# Shaping a nanobody against a Novosphingobium monooxygenase

The starting design is a 112-residue nanobody (VHH), modelled on an antibiotic biosynthesis monooxygenase from Novosphingobium, possibly just one domain of that protein. All structures and binding effects here are computed predictions, not experimental findings.

Target: MTFAKQYVLTAAEDKVTDLKLALLALAIRVRSIPGASGVEVLQDRDDPANFLFIEHWDSAEAHQSGGKLLGKEAFAPIMGAIGAPPKAYSLDSLMD

Starting nanobody: EVQLVESGGGLVQAGGSLRLSCVASGITVGETAMAWYRQPPGNERDWVATIFKDWIEYADSVKGRFTVSRDNAKNTLYLQMNSLEPEDTATYYCWDDFRDIWGQGTLVTVSS

Modelled complex:
């Protein structure tokens, strides 16, 4: 029973590179958290300002525990680069 | 480590007002997406409002009556609830969307 957290993010005007780099840095941090089994950072080929950030976790409980370990400044680079509220999805992984 | 603690719930008469607080530790409330949800007795948790940077959105059922605000110096999220109706009776939760962390909730009871 694995859990995924998906975010859809849109870069602010002239911040596409900044958001990309912020998401790649966050992915490294998330991958280091106990119970995180992977992170995917995807960019929309048709609209490069749009990104998907997909976290894979051993369980929903692992995700909540891991979220508590992301320090105060974990999202500051994303806040500076994002141009719309992200859309978040809590998902069950069906390929087991 | 992140913790969210709601307070300010209680019993209030219809037409009255309450202000809920959500004090955060281990995060900066202005550097994440924060939301208020409520769970009426015997029902599912319903979205109330979301604040992200300067964007604030409200559920239609509370628009014009409820106001979300944030005090970055106190690292606190607020929900000002005016013109309360019995249908607003619920446990109110704050939520950090990016971390998927919930507070323990504060009960609001609106009597007719």
């Amino acid at each position: 029973m694995t859990f995924a957290k998906q975010y859809v993010l849109t870069a602010a005007e002239d911040k596409v590179t900044d958001l990309k780099l912020a998401l790649l840095a966050l992915a490294i941090r998330v991958r280091s958290i106990p119970g995180a089994s992977g992170v995917e950072v995807l960019q929309d080929r048709d609209d490069p300002a749009n990104f998907l950030f997909i976290e894979h976790w051993d369980s929903a409980e692992a995700h909540q525990s891991g979220g508590k370990l992301l320090g105060k400044e974990a999202f500051a680079p994303i806040m500076g680069a994002i141009g719309a509220p992200p859309k978040a999805y809590s998902l069950d992984s069906l390929m087991d | 480590e992140v913790q969210l603690v709601e307070s300010g719930g209680g019993l209030v008469q219809a037409g009255g007002s309450l202000r809920l607080s959500c004090v955060a530790s281990g995060i900066t409330v202005g550097e994440t997406a924060m939301a208020w949800y409520r769970q009426p007795p015997g029902n599912e948790r319903d979205w109330v409002a979301t604040i992200f940077k300067d964007w604030i959105e409200y559920a239609d059922s509370v628009k014009g009556r409820f106001t979300v605000s944030r005090d970055n110096a106190k690292n606190t999220l607020y929900l000002q609830m005016n013109s309360l109706e019995p249908e607003d009776t619920a446990t109110y939760y704050c939520w950090d969307d990016f971390r998927d962390i919930w507070g323990q909730g504060t009960l609001v009871t609106v009597s007719s």

Residues are numbered sequentially along each chain, without an antibody numbering scheme. In CDR1, E31 rests against target A76 and M79. In CDR2, F52 and W55 cover the target loop from I82 to P86, while K53 hydrogen-bonds to the backbone of target M79 and I82. In CDR3, D97 and F98 use their backbones to hydrogen-bond with target Y7 on a strand, R99 reaches target G71 and F75, and D100 hydrogen-bonds to target H63 in a helix.

Each design mutates the incumbent, the best nanobody so far, and is compared with it.

## CDR1 and CDR3

The first design combines T28D and R99N, and predicted affinity is much lower. No reliable pose emerges. Binder R99 lies along target G67 and F75 and bonds to the backbone of L70 and G71, which the shorter asparagine may be unable to reach. T28D could also contribute.

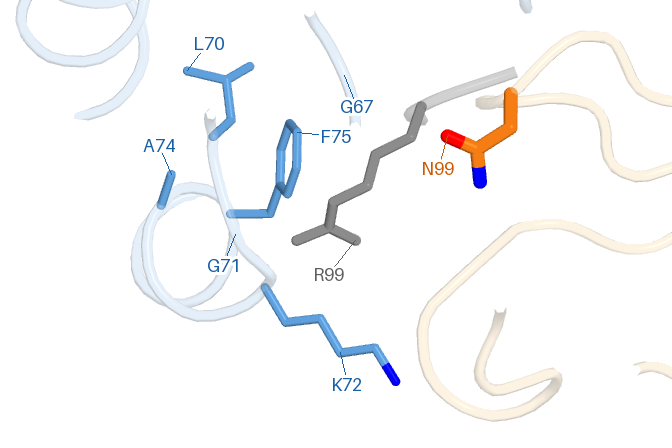
R99N near target L70, G71 and F75, with the old side chain gray, the new one orange and target residues blue. In every panel, a dashed line is a polar contact in that particular model; the text counts only contacts that most of the models share.

With G30E, A33H and D97Q, predicted affinity is higher. Binder H33 meets target P86, where alanine had no steady contact. Q97 trades a backbone hydrogen bond to target Y7 for packing against A88, while E30, like the glycine before it, only grazes target M79. The added packing plausibly helps, and all three mutations enter the incumbent.

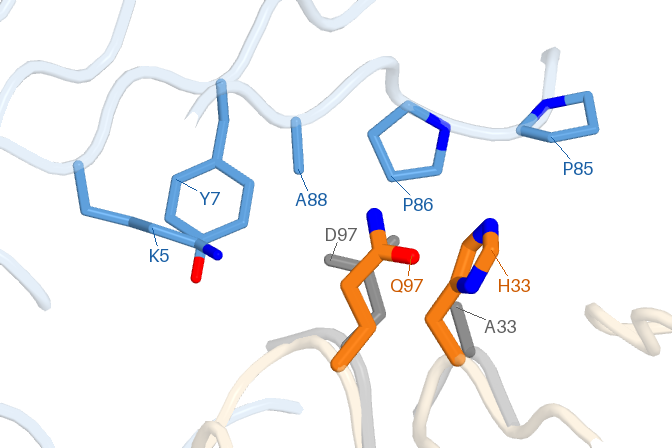
D97Q and A33H near target Y7, P86 and A88.

I27P, T28I and D100I together give much lower predicted affinity. The model cannot place this binder with confidence. Isoleucine cannot reproduce the side-chain hydrogen bond from binder D100 to target H63, and proline may distort CDR1, so either could be responsible.

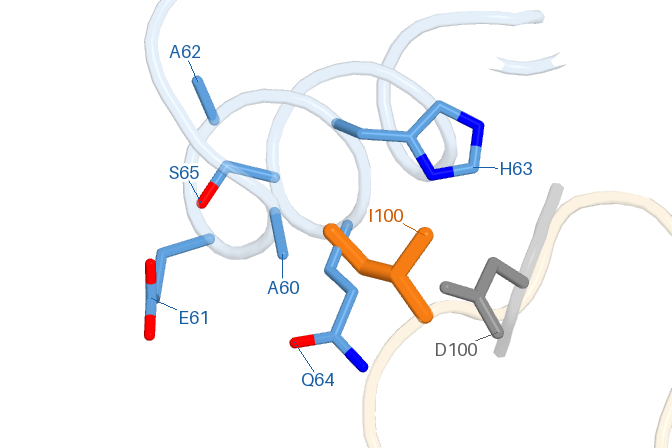
D100I near target H63 and Q64, with the variant laid onto the earlier pose.

## CDR2 and the target's proline loop

Predicted affinity is far lower for F52A, F98W and D100L. The pose is uncertain, so only the old contacts offer clues. Alanine removes the binder ring that spans target M79, I82, P85 and P86. Tryptophan may crowd the space by target Y7 and F75, and leucine cannot keep the polar link to target H63.

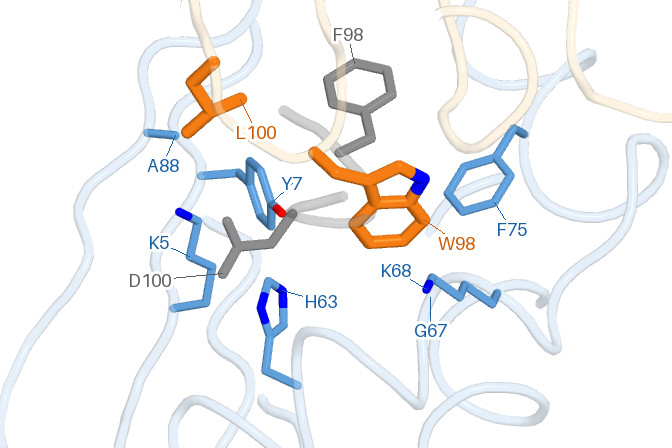
F98W and D100L near target Y7, H63 and F75.

The pair E31Q and F52W also comes out much lower in predicted affinity. Binder W52 gains target G83 and A84 but leaves P86, and neighbouring W55 loses those same G83 and A84 contacts. The larger ring seems to displace its neighbour. Q31 touches the target helix only lightly, and a new salt bridge from binder D100 to target K5 does not compensate.

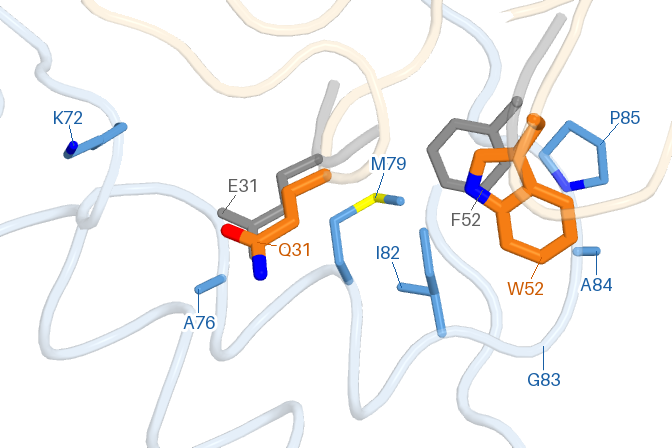
F52W and E31Q near target A76, M79, G83 and P85.

Combining T28H, F52I and D100S makes predicted affinity much lower. There is no dependable pose. Branched isoleucine may cover the target's prolines less well than flat phenylalanine, but the other mutations prevent a firm attribution.

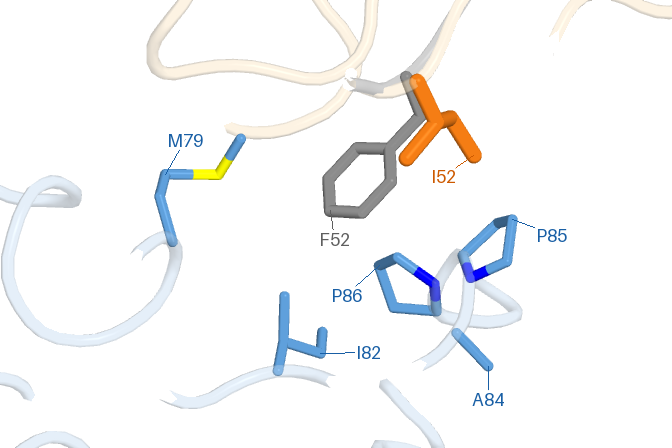
F52I near target M79, P85 and P86, with the variant laid onto the earlier pose.

## Around target K72 and K5

T28W with Q97N yields higher predicted affinity. Threonine barely reached target K72, whereas binder W28 lies against it, as a broad ring can along a lysine's hydrocarbon stem. N97 exchanges packing against target A88 for a hydrogen bond to K5. Either may help, and this design becomes the incumbent.

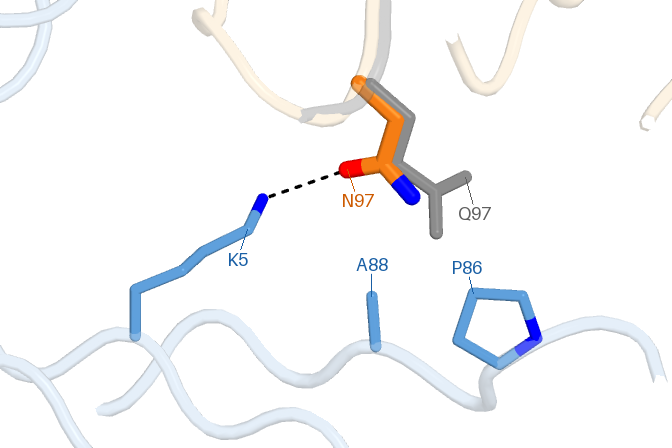
Q97N near target K5 and A88.

Next come E31I, N97Q and R99S, and predicted affinity is higher again. The pose shifts. Binder I31 settles against target K72, F75 and M79, a largely greasy surface that should suit isoleucine better than glutamate. Q97 forms backbone-mediated hydrogen bonds with target K5 and A88. S99 gives up arginine's contacts and only brushes target K5 and H63.

Elsewhere, binder E30 gains a salt bridge to target K72, W28 reaches G71, H33 moves its packing from P86 to P85, and F98's backbone bond switches from Y7 to K5. All three mutations are kept. The return to glutamine shows why a residue is best judged together with its neighbours and pose.

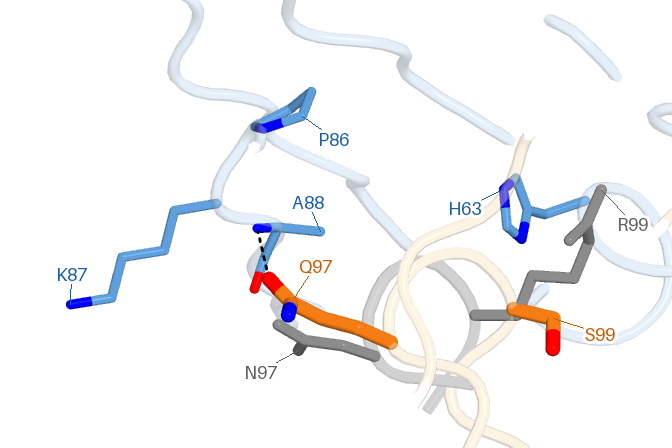
R99S and N97Q near target H63 and A88, with the old binder laid onto the new pose.

## From the loop to the strands

For F52L, Q97T and I101L, predicted affinity is much lower. Binder L52 keeps the target's prolines but loses M79 and I82. T97 retains the backbone bond to target K5 while losing A88, and L101 drifts from target Q64. Binder H33 also loses its hold on the loop, suggesting a general loosening.

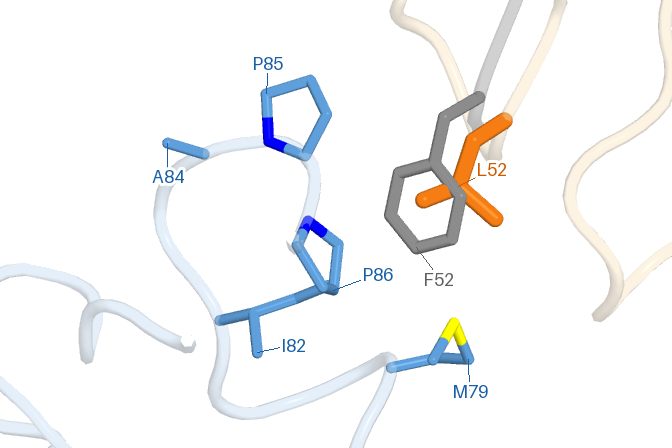
F52L near target M79, I82, P85 and P86.

W55I and S99M leave predicted affinity far lower. Binder W55 covers target I82 through P85, while isoleucine reaches only P85. M99 adds packing against target H63 and Q64, but binder Q97 loses its bond to A88 and D100 its packing against S90. The new contacts apparently do not repay the losses.

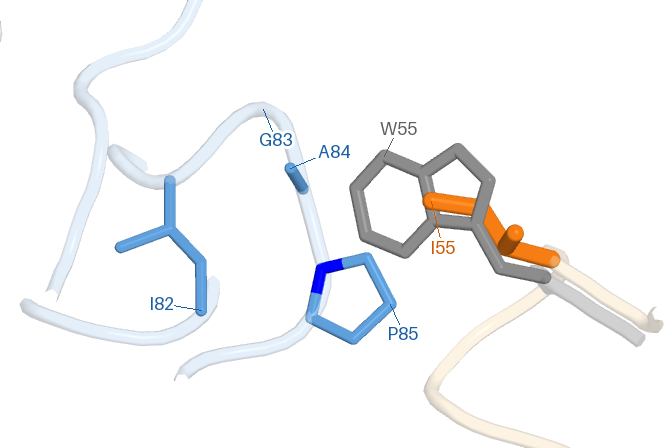
W55I near target I82, G83, A84 and P85.

A design carrying W28D, I31V and Q97N has much lower predicted affinity. Its placement is unresolved. Each mutation shortens a binder side chain in contact with the target, at K72, F75 or A88, so the losses may accumulate.

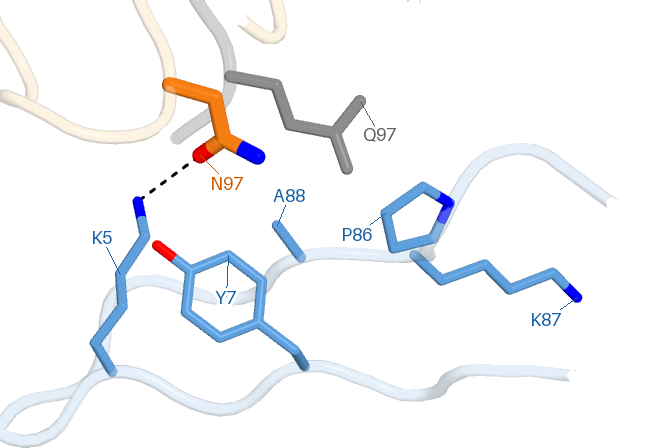
Q97N near target K5 and A88.

Predicted affinity is much lower with I31T and F98L. Binder T31 still meets target F75 and M79 but loses K72. L98 keeps target Y7 and P86 but misses A88, and neighbouring Q97 loses its bonds to K5 and A88. The phenylalanine ring may help hold CDR3 against the strands.

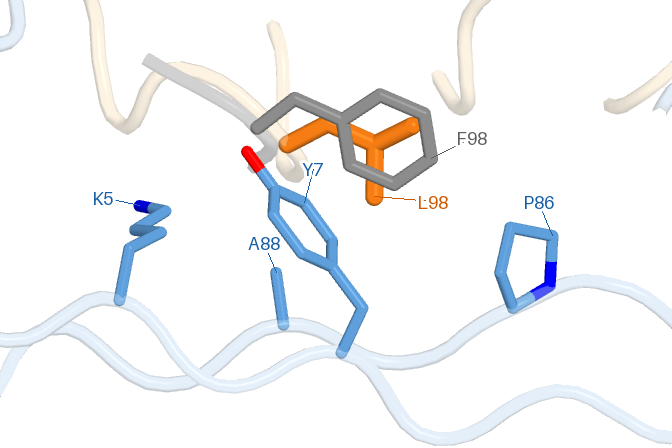
F98L near target Y7, P86 and A88.

E30Q, I31Y and F98Y likewise give far lower predicted affinity. Both tyrosines preserve their predecessors' contacts, and binder Y98 adds a hydrogen bond to the backbone of target P86. However, binder H33 loses its own bond there, W28 leaves target G71, and neutral Q30 cannot form the salt bridge to K72. The extra hydroxyl may simply compete with H33.

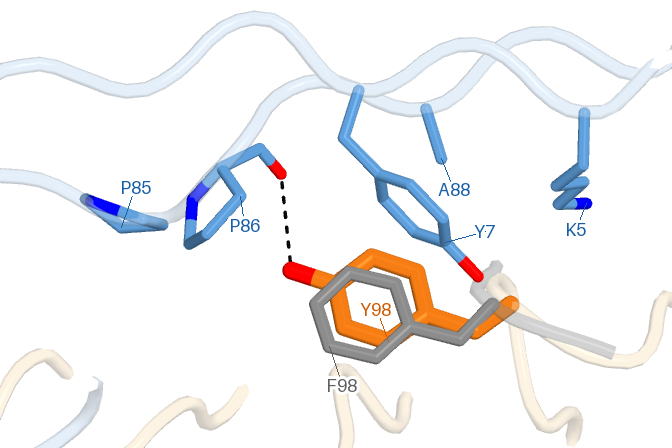
F98Y near target Y7, P86 and A88.

## CDR1 between helix and loop

With W28D, H33R and K53S, predicted affinity is much lower. Binder D28 forms a salt bridge with target K72 but loses G71, and R33 reproduces histidine's contacts. S53 loses lysine's backbone bond and packing at target M79. The new charge pair apparently cannot offset the lost coverage.

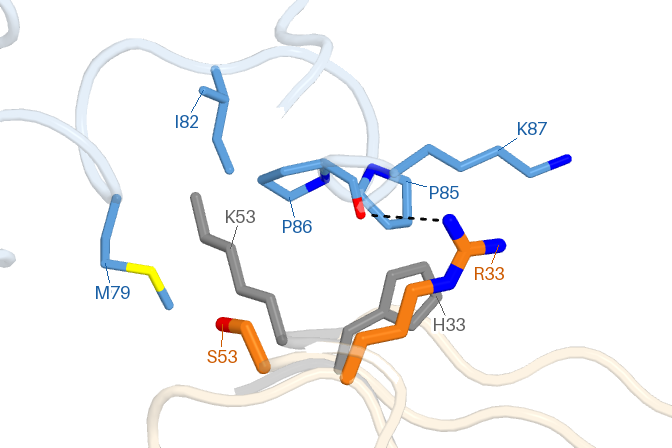
H33R and K53S near target M79, P85 and P86.

Mutating W28T, E30G and H33A makes predicted affinity far lower. No trustworthy pose is found. These reversions remove the binder side chains that engage target G71, K72, P85 and P86, suggesting that they matter as a group.

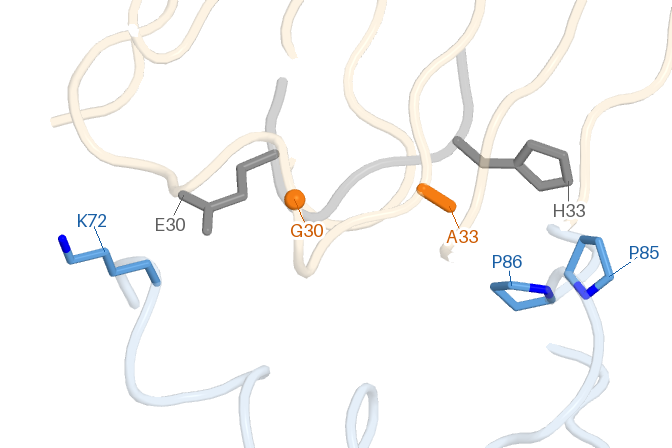
H33A and E30G near target K72, P85 and P86.

W28D paired with S99N has much lower predicted affinity too. Binder D28 touches target K72 without a salt bridge, and N99 bonds through its backbone to target Q64. Binder I31 loses target M79 and H33 loses P85 and P86, so the disturbance seems to spread along CDR1.

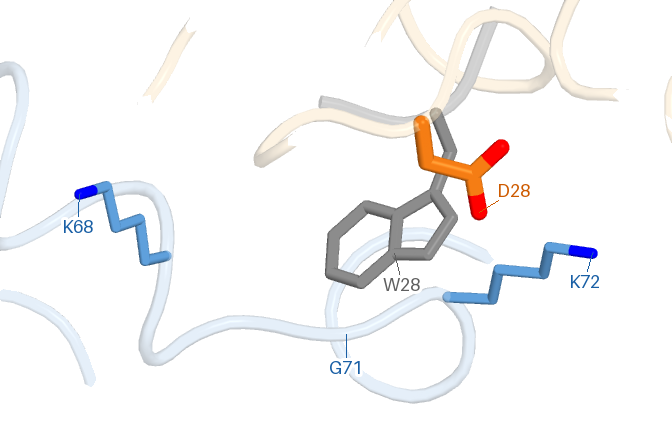
W28D near target G71 and K72.

## The whole interface

The best design is the eighth, carrying T28W, G30E, E31I, A33H, D97Q and R99S. Its predicted affinity is far higher than that of the start, and its interface is modelled with confidence.

Final nanobody: EVQLVESGGGLVQAGGSLRLSCVASGIWVEITHMAWYRQPPGNERDWVATIFKDWIEYADSVKGRFTVSRDNAKNTLYLQMNSLEPEDTATYYCWDQFSDIWGQGTLVTVSS

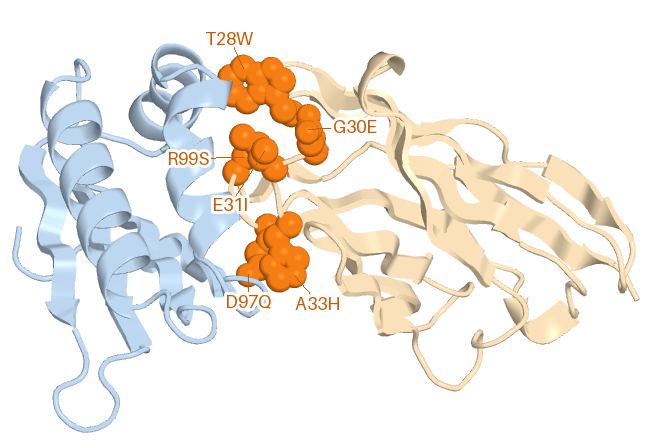
The final complex, with the target pale blue, the binder pale orange and side chains that differ from the start as orange spheres.

## What the target wants

No mutation was tested alone, so these preferences are inferences from combinations.

At the helix bearing target K72, F75 and M79, the predictions favor a large aromatic at binder position 28, an acid at 30 and a branched hydrophobe, isoleucine, at 31. Along the target loop from I82 to P86, they favor the rings of binder H33, F52 and W55, with K53 reaching target M79 alongside.

At the strands, the predictions favor binder Q97 and F98 against target K5, Y7 and A88. The final pose also has a small serine at binder position 99, D100 hydrogen-bonded to target S90, and I101 against target Q64.

The predictions argue against aspartate at binder position 28, smaller side chains at 52 and 55, and extra bulk at 52. Every design replacing binder F52, F98 or D100 has much lower predicted affinity. Avoid, too, accepting a new hydrogen bond or salt bridge without checking which neighbouring contacts it costs.